Review of an antibody Fv designed against a Bacteroidales serine acetyltransferase

Target sequence: MAVKELFTFILSDYQRYKGVMGGVKNIVTYLLFGFDHRFNYCFWLRLASQKNLLFPLAIWMHRRLSKKYGIQIPRRCKIGYGFYIGHGIGIVINGGTVIGNNVNISQFLTIGSNKGTPAVIGDNVYIGPNVCIVEDVHIGNNATIGAGSVCTRRSYRCRRSGESDFVQGTGKIYKRPLRC

Starting Fv: VH: EVQLVESGAEVKKPGASVKVSCKASGYTFLLFRIHWVRQAPGQRLEWMGWIDLIDRKTKYSQKFQDRVTITRDTSASTAYMELSSLRSEDTAIYYCARQNKIVQPGPPPKRLYFLDYWGQGTLVTVSS VL: QSALTQPASVSGSPGQSITISCTGTSSDFGDYGSVSWFQQHPGKAPKLMLYDVSKRASGVSSRFSGSKSGNTASLTISGLQAEDEADYYCSSFTDDDIDVFGGGTKLTVL

Here is the predicted structure of the unmutated complex.
């Protein structure tokens, strides 16, 4: 990813939090005075995802903020533009997970893998709070995953083609913790 | 002052290809999709496809998917639509349009999509 | 590919109100039911009038209003004026990420 493209991703994330187009000054102002740990985490996550002038600092900042905020999204995760975190606590995502464009995630999300292929999340997906997504899960574009859902269908793909692509939580109990 | 400026009118023979350009200004080019819509003389608007300018993903109308290719040049802030194997019925005005997206907050958020700015149109005439 | 259904033509006298309908299937409108309306004068590009069923684009007169009931959206023009004579198109961006346009309605001001 070129440095110009990386900045475009940061701009796209900023727009998700502020609702308006911004520039470098707006981003810096928001980082310093916005007190929005969700955007601050995403900013350093983006910079830590590939080499750039701030890369060593970004690696350190991403590690610090992961511990500080309780958000564990590995820098190697492939995350499309316009990434949004609804509440920034209790989030754990396996590093092999692929996340599409304009995805919303919420607090207490676990995306894990227990000896399978990490999940693939499509574009424009909303993931509600307290969701657990296991290995071999494909979530289609434009899907809404309700709060408390446990997504265990390994080859299931969520779609919006006039059918529900919503997986409702049913209280399924895993006897072992998910590997993340 | 969002503007979309298209290339000039073209005259083509059947079997040829045409490539129409759409130069954007006044906004951050990569953050909006560009759609292509055509209108034959005296007929309805007909959607052809769109391109996501960040990742170059495309979606094409089934009618055109075998013949249309939508691309972009980020350094020039320009989108392109190429239509191949032209026929006389492809004589039309070809428009580019910007797709805006507004996200209203809520669980789940509501995403509103609409074509807010249009190019002036490019007349492509296909005749022997 | 499906198309939204509009009447071919509508006419009215200056000062009257007219309504143009736009009917599709539930899949044509998707979960949000968002509808756009465009005005097109001869030789000109379409101009966005309404989006999200009833929200007016910048600079659009309050004489233009929109509504939707079930799978039928409506554009209402009150206080009809000569410059309102144009073609009107509805559209929807579906859950399959495609755009669907209506067949268009020619508005004649008598």
């Amino acid at each position: 990813m070129a440095v110009k493209e990386l900045f475009t991703f940061i701009l796209s994330d900023y727009q998700r939090y502020k609702g308006v187009m911004g520039g470098v000054k707006n981003i810096v102002t928001y980082l310093l005075f916005g007190f929005d740990h969700r955007f601050n985490y995403c900013f350093w996550l983006r910079l830590a995802s590939q080499k750039n002038l701030l890369f060593p600092l970004a690696i350190w900042m991403h590690r610090r903020l992961s511990k500080k905020y309780g958000i564990q999204i590995p820098r190697r995760c492939k995350i499309g533009y316009g990434f949004y975190i609804g509440h920034g606590i209790g989030i754990v995502i396996n590093g092999g997970t692929v996340i599409g464009n304009n995805v919303n995630i919420s607090q207490f999300l676990t995306i894990g893998s227990n000896k399978g292929t990490p999940a693939v999340i499509g574009d424009n997906v909303y993931i509600g709070p307290n969701v657990c997504i296991v290995e071999d899960v494909h979530i289609g574009n434009n899907a809404t995953i309700g709060a408390g859902s446990v997504c265990t269908r390994r080859s299931y793909r969520c779609r919006r083609s006039g059918e529900s692509d919503f997986v409702q939580g049913t209280g399924k109990i895993y006897k072992r913790p998910l590997r993340c | 002052e969002v503007q979309l400026v298209e290339s000039g009118a073209e005259v083509k023979k059947p079997g040829a290809s045409v490539k129409v350009s759409c130069k954007a200004s006044g906004y951050t080019f990569l953050l909006f999709r560009i759609h292509w819509v055509r209108q034959a003389p005296g007929q309805r608007l007909e959607w052809m496809g769109w391109i996501d300018l960040i990742d170059r993903k495309t979606k094409y109308s089934q009618k055109f998917q075998d013949r249309v290719t939508i691309t972009r040049d980020t350094s020039a802030s320009t989108a392109y639509m190429e239509l191949s194997s032209l026929r006389s019925e492809d004589t039309a005005i070809y428009y580019c349009a910007r797709q805006n997206k507004i996200v209203q907050p809520g669980p789940p958020p509501k995403r509103l999509y609409f074509l807010d700015y249009w190019g002036q149109g490019t007349l492509v005439t296909v005749s022997s | 590919q499906s198309a939204l259904t509009q009447p071919a033509s509508v006419s009215g006298s200056p000062g009257q109100s007219i309504t143009i309908s736009c009917t599709g299937t539930s899949s044509d409108f998707g979960d949000y039911g968002s509808v756009s309306w465009f005005q097109q004068h001869p030789g000109k590009a379409p101009k966005l009038m309404l989006y999200d069923v009833s929200k007016r684009a910048s600079g659009v007169s309050s004489r233009f209003s929109g509504s939707k009931s079930g799978n039928t959206a409506s554009l209402t023009i009150s206080g009809l004026q000569a410059e309102d004579e144009a073609d009107y198109y509805c559209s929807s961006f579906t859950d399959d990420d495609i755009d669907v346009f209506g067949g268009g309605t020619k508005l004649t001001v008598l």

The site on this serine acetyltransferase has a helical part, running from Lys4 to Arg16, and a set of loops that includes Met21, Tyr81, Asn101, Asn102, Asn104, Asp123 to Tyr126, Asn142, Thr144 and Ser161. Numbering is sequential along each chain. Binder positions always carry VH or VL, and all other numbered residues are the target's.

In the starting design, CDR-H1 lies against Thr8, Ser12 and Met21, while CDR-H2 meets Thr8, Phe9, Tyr81, Asn101 and Asp123. CDR-H3 reaches across the asparagine-rich loops to Tyr126 and Thr144, and CDR-L3 hydrogen-bonds to Asn142. All structures and outcomes here are computed, and none has been checked by experiment. Each variant is built on the incumbent, the best design so far, and compared with it.

VH p.Asp55Asn replaces a CDR-H2 carboxylate that hydrogen-bonds to Asn101. The variant ranks far worse, and the starting design stays. No reliable bound arrangement emerges. Asparagine has nearly the same shape and can also form hydrogen bonds, so the negative charge, or having two acceptor oxygens, may be what matters.

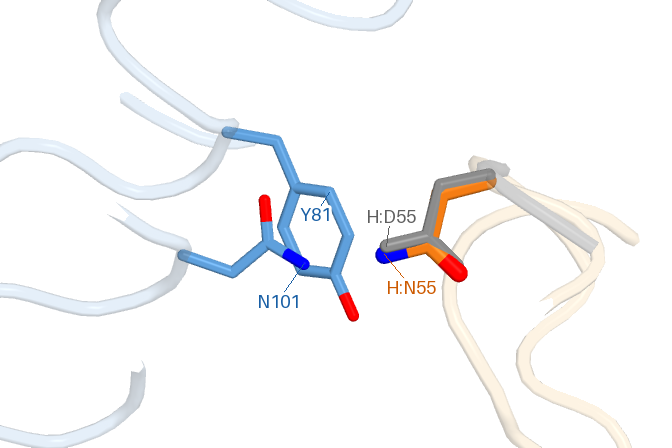
VH p.Asp55Asn overlaid on the incumbent's pose near Tyr81 and Asn101, with the old side chain in gray, the new one in orange and target residues in blue. Each close-up shows one of several predicted models, with close polar atoms joined by dashes; a bond that most other predictions lack is treated as absent in the text.

VH p.Lys101Tyr + VL p.Asp31Arg changes a CDR-H3 lysine that hydrogen-bonds to Asn102 and Asn124, along with a CDR-L1 aspartate that has no consistent contact. The pair is predicted to improve binding greatly and becomes the incumbent. VH Tyr101 rests against Asn102, and VL Arg31 hydrogen-bonds to the backbone of Asn142. CDR-H1 also engages more fully, with VH Tyr27 and VH Thr28 on Met21 and VH Leu31 on Leu11. Aromatic packing and a long hydrogen-bond donor could each contribute, but the gain cannot be assigned to either alone.

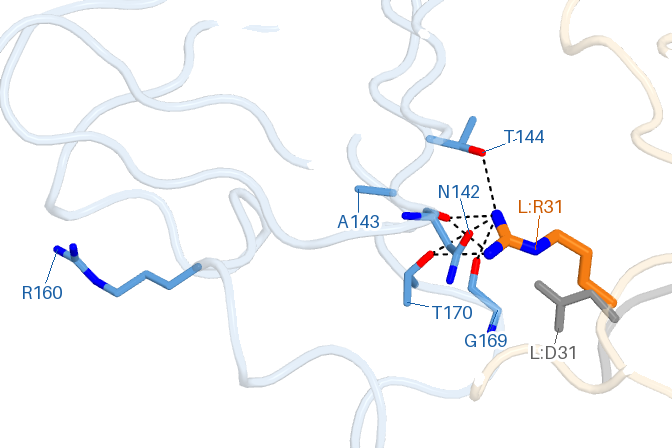
VL p.Asp31Arg with Asn142, Thr144, Arg160 and neighboring target residues.

VH p.Ile54Lys alters a CDR-H2 side chain nestled against Thr8, Phe9 and Tyr81. This is predicted to be severely damaging and is not kept. The Fv no longer settles convincingly on the target, probably because a charged amine is costly to bury beside aromatic rings.

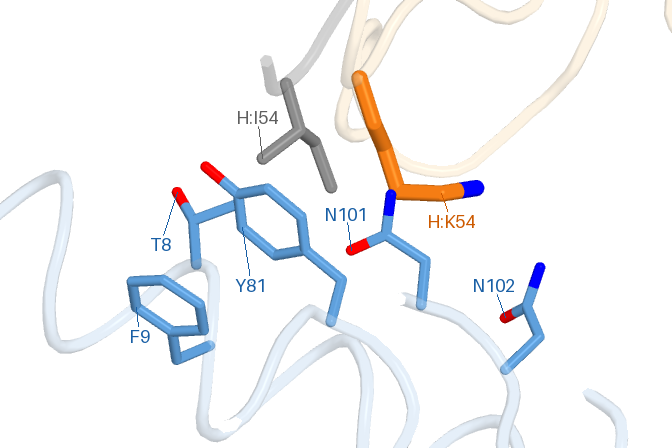
VH p.Ile54Lys beside Thr8, Phe9 and Tyr81.

VH p.Asp55Phe exchanges the hydrogen-bond partner of Asn101 for an aromatic ring. It is expected to hurt badly, so the aspartate remains. The placement of the Fv becomes uncertain. Phenylalanine cannot supply the hydrogen bond and may also be too bulky.

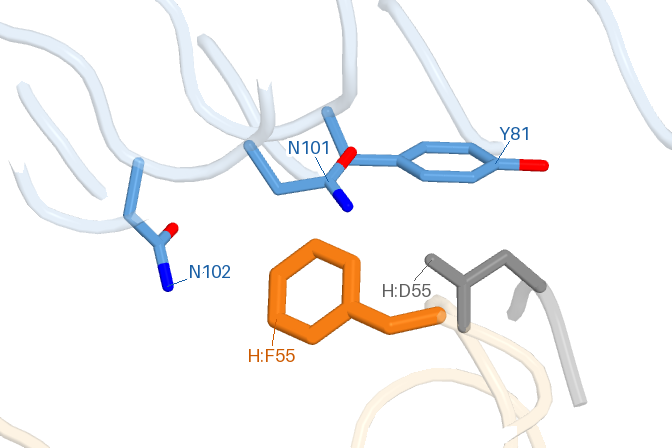
VH p.Asp55Phe near Tyr81, Asn101 and Asn102.

VL p.Ser27Gln lengthens a CDR-L1 residue that makes no stable contact with the target. The substitution is predicted to be neutral, and the incumbent stands. Glutamine finds no partner either. The contacts of VH Tyr27 with Met21 and VH Leu31 with Leu11 disappear at no evident cost, which suggests that they are marginal.

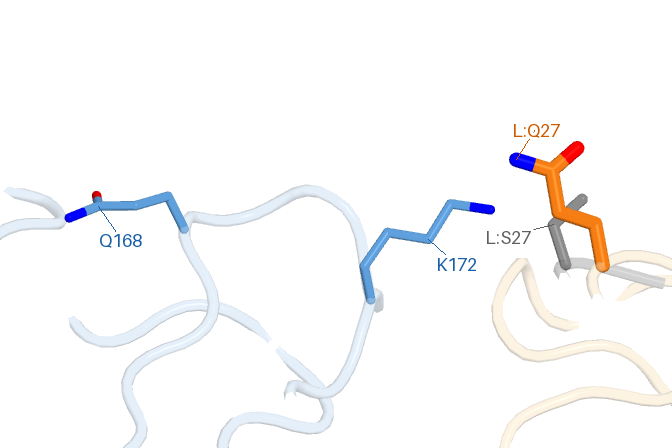
VL p.Ser27Gln with Gln168 and Lys172.

VH p.Tyr101Val puts a small branched side chain in place of the ring lying on Asn102. It ranks worse, and tyrosine is retained. Valine makes no lasting contact, and the Fv shifts. VH Arg111 gains a hydrogen bond to the Asn124 backbone, but VH Tyr27 and VH Phe32 leave Met21, and VH Leu31 leaves Leu11. The position seems to need more reach than valine offers, although this comparison does not show how tyrosine alone fares against the original lysine.

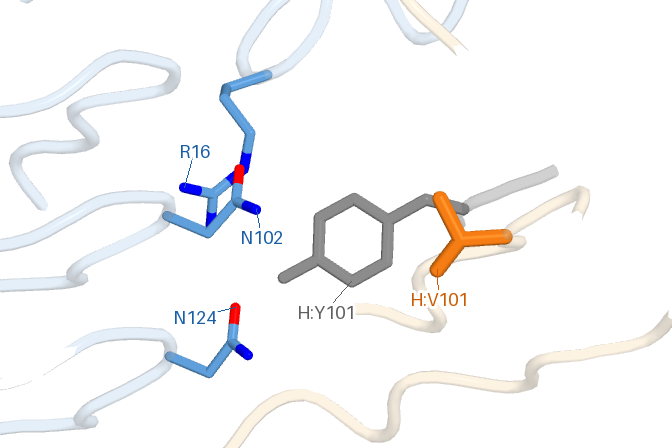
VH p.Tyr101Val among Arg16, Asn102 and Asn124.

VH p.Asp55His places an imidazole where the carboxylate bonds to Asn101. The variant is predicted to be strongly deleterious and is dropped. It yields no dependable model of the complex. With amide, phenyl and imidazole side chains all ranking far below aspartate, the likely requirement is a compact, negatively charged acceptor.

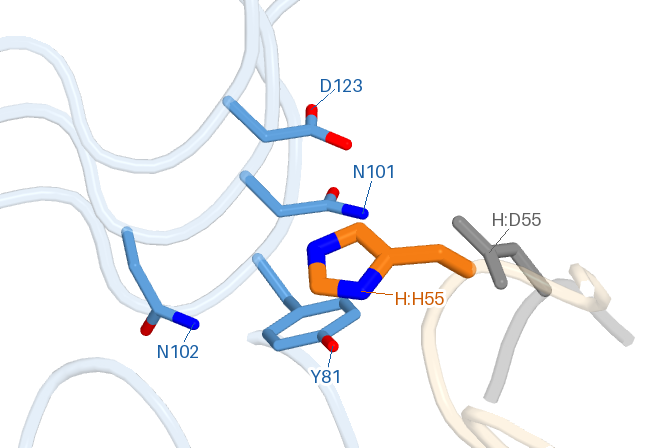
VH p.Asp55His overlaid on the incumbent's pose, with Tyr81, Asn101, Asn102 and Asp123.

VH p.Arg111Tyr replaces a CDR-H3 residue that hydrogen-bonds to Asn104 and the Asn102 backbone and leans on Asn124, while sitting close to the like charge of Arg16. The change is predicted to impair binding, so arginine stays. Tyrosine hydrogen-bonds to both Arg16 and Asn104, but gives up Asn102 and Asn124. Those loop contacts appear to be worth more than relief of the charge repulsion.

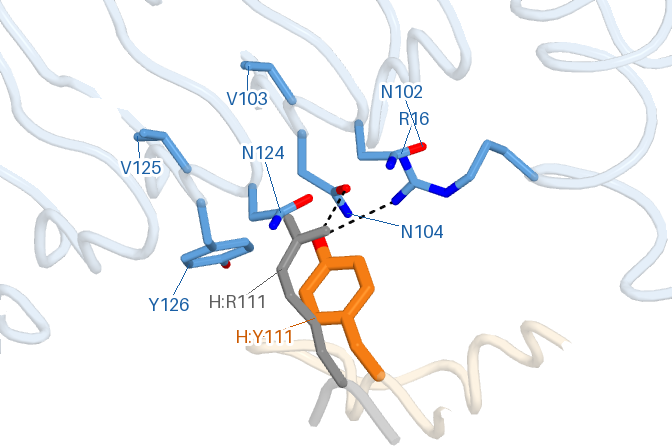
VH p.Arg111Tyr with Arg16, Asn102, Asn104, Asn124 and Tyr126.

VH p.Leu31Gly removes a CDR-H1 side chain that touches Leu11, Ser12 and Met21. This ranks much worse than the incumbent and is set aside. No well-defined binding mode remains. The leucine probably serves as a hydrophobic anchor on the helix, and glycine may loosen the CDR as well.

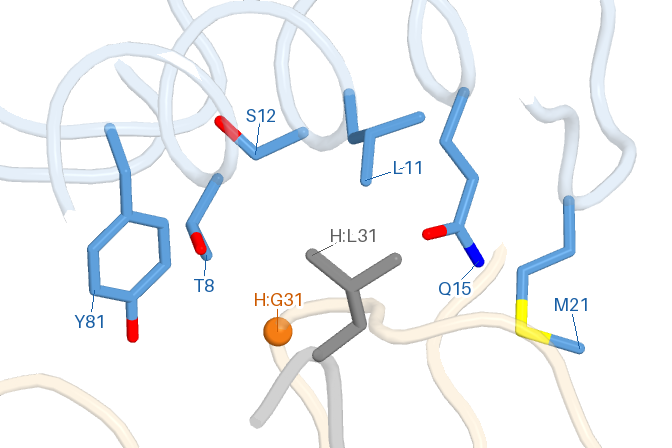
VH p.Leu31Gly overlaid on the incumbent's pose, with Thr8, Leu11, Ser12, Gln15 and Met21.

VH p.Arg33Leu changes a CDR-H1 residue with no persistent target contact. The substitution is predicted to be highly damaging and is not adopted. The docking becomes unreliable, which direct contacts do not explain. The arginine may support the shape of the neighboring binder loops.

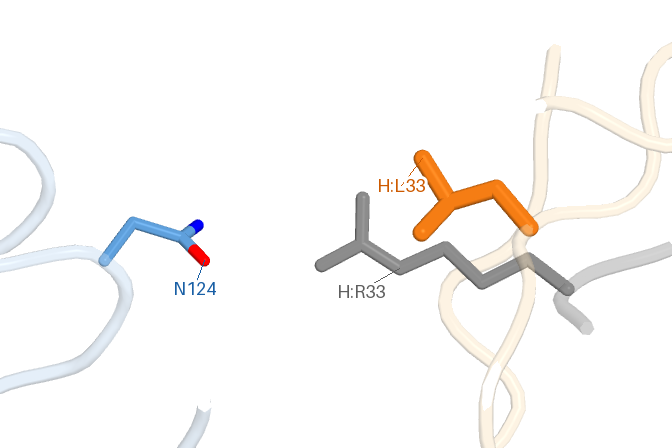
VH p.Arg33Leu near Asn124.

VH p.Ile54Asn brings a small amide to the spot where isoleucine meets Thr8, Phe9 and Tyr81. It is expected to hurt substantially, and the incumbent is unchanged. As with lysine, the Fv has no trustworthy placement. Since asparagine is uncharged, the shared problem is probably the loss of a nonpolar side chain from this patch.

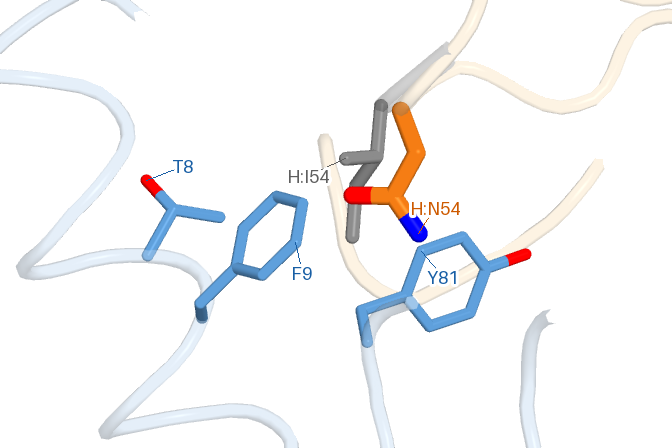
VH p.Ile54Asn overlaid on the incumbent's pose against Thr8, Phe9 and Tyr81.

VL p.Asp96Ser removes a charge from CDR-L3, at a residue that does not steadily engage the target. It is predicted to be tolerated, with no clear gain, and is not carried forward. Serine likewise stays free of the target, and only the contact between VH Leu31 and Leu11 lapses. The charge here seems to matter little.

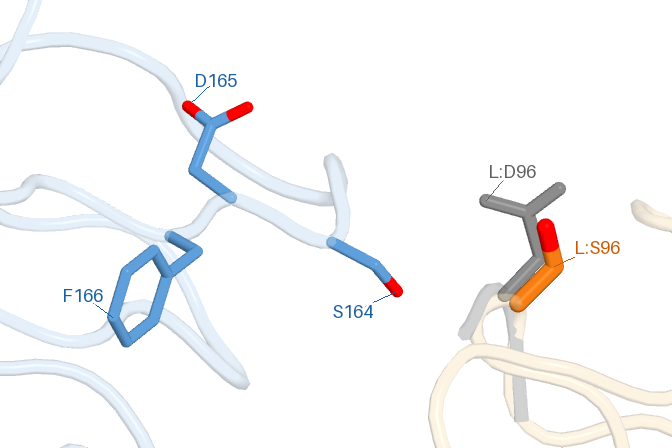
VL p.Asp96Ser with Ser164, Asp165 and Phe166.

VH p.Ile54Leu moves the branch point of the side chain that sits on Thr8, Phe9 and Tyr81. This is predicted to be beneficial, and the variant becomes the incumbent. Leucine keeps those partners and adds Glu5. VH Leu31 now reaches Thr8, and the framework joins in, with VH Arg72 forming a salt bridge to Glu5 and VH Thr74 touching Lys4, although VH Thr28 leaves Met21. Leucine preserves the hydrophobicity that lysine and asparagine lack, and its shape may seat the Fv better along the start of the helix.

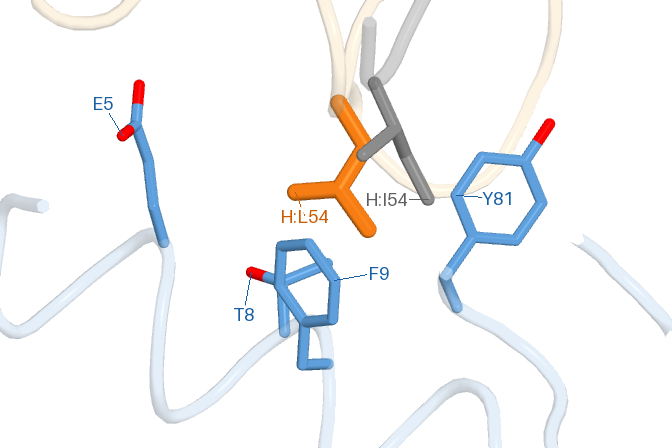
VH p.Ile54Leu against Glu5, Thr8, Phe9 and Tyr81.

VH p.Gln99Ala shortens a CDR-H3 residue that has no regular contact with the target. The variant ranks better and takes over as the incumbent. Alanine makes no contact either, but VL Arg31 moves onto Ser161 and gives up the Asn142 backbone, while VH Tyr113 loses a hydrogen bond to Asn124. These changes do not readily account for the gain. A smaller residue at the base of CDR-H3 may let the loop settle differently.

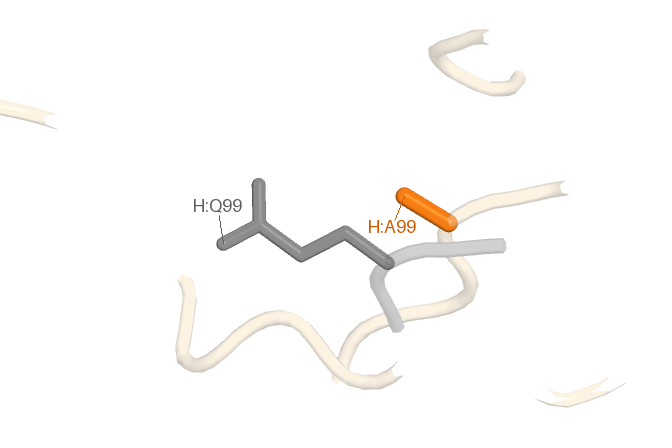
VH p.Gln99Ala, with no target residue close enough to be drawn.

The best design overall carries VH p.Ile54Leu + VH p.Gln99Ala + VH p.Lys101Tyr + VL p.Asp31Arg. It ranks far better than the starting Fv, and its interface is modelled with confidence.

Final Fv: VH: EVQLVESGAEVKKPGASVKVSCKASGYTFLLFRIHWVRQAPGQRLEWMGWIDLLDRKTKYSQKFQDRVTITRDTSASTAYMELSSLRSEDTAIYYCARANYIVQPGPPPKRLYFLDYWGQGTLVTVSS VL: QSALTQPASVSGSPGQSITISCTGTSSDFGRYGSVSWFQQHPGKAPKLMLYDVSKRASGVSSRFSGSKSGNTASLTISGLQAEDEADYYCSSFTDDDIDVFGGGTKLTVL

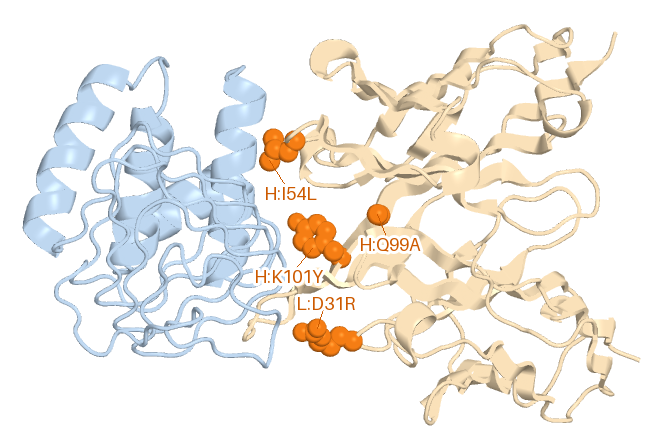
The whole final complex, with the target in pale blue, the binder in pale orange and side chains that differ from the start as orange spheres.

On the helical side of this target, the predictions favor aliphatic packing. Leucine is the preferred residue among those tried at VH 54, covering Glu5, Thr8, Phe9 and Tyr81, and VH Leu31 lies along Thr8, Leu11 and Ser12. Beside this core, they favor keeping VH Asp55 as the partner of Asn101. The final model also has VH Leu30 on the helix, VH Phe32 on Met21, VH Asp52 bonded to Tyr81, and salt bridges from VH Lys57 to Asp123 and VH Arg72 to Glu5, though none of these positions is varied.

In CDR-H3, the predictions favor a small residue at VH 99 and tyrosine over valine at VH 101, where the ring ends up against Met21 and Gln15 and hydrogen-bonds to the latter. Arginine is preferred to tyrosine at VH 111, although in the final model it lies on Tyr81. The untested prolines at VH 107 to 109 cover the loops around Tyr126. VL Arg31 bonds to the Ser161 backbone, but its own contribution is never isolated.

The predictions argue against polar or charged residues at VH 54, replacing the carboxylate at VH 55, stripping the side chain from VH 31, and swapping VH Arg33 for leucine despite its lack of steady contacts. The substitutions tried at VL 27 and VL 96 are expected to make little difference.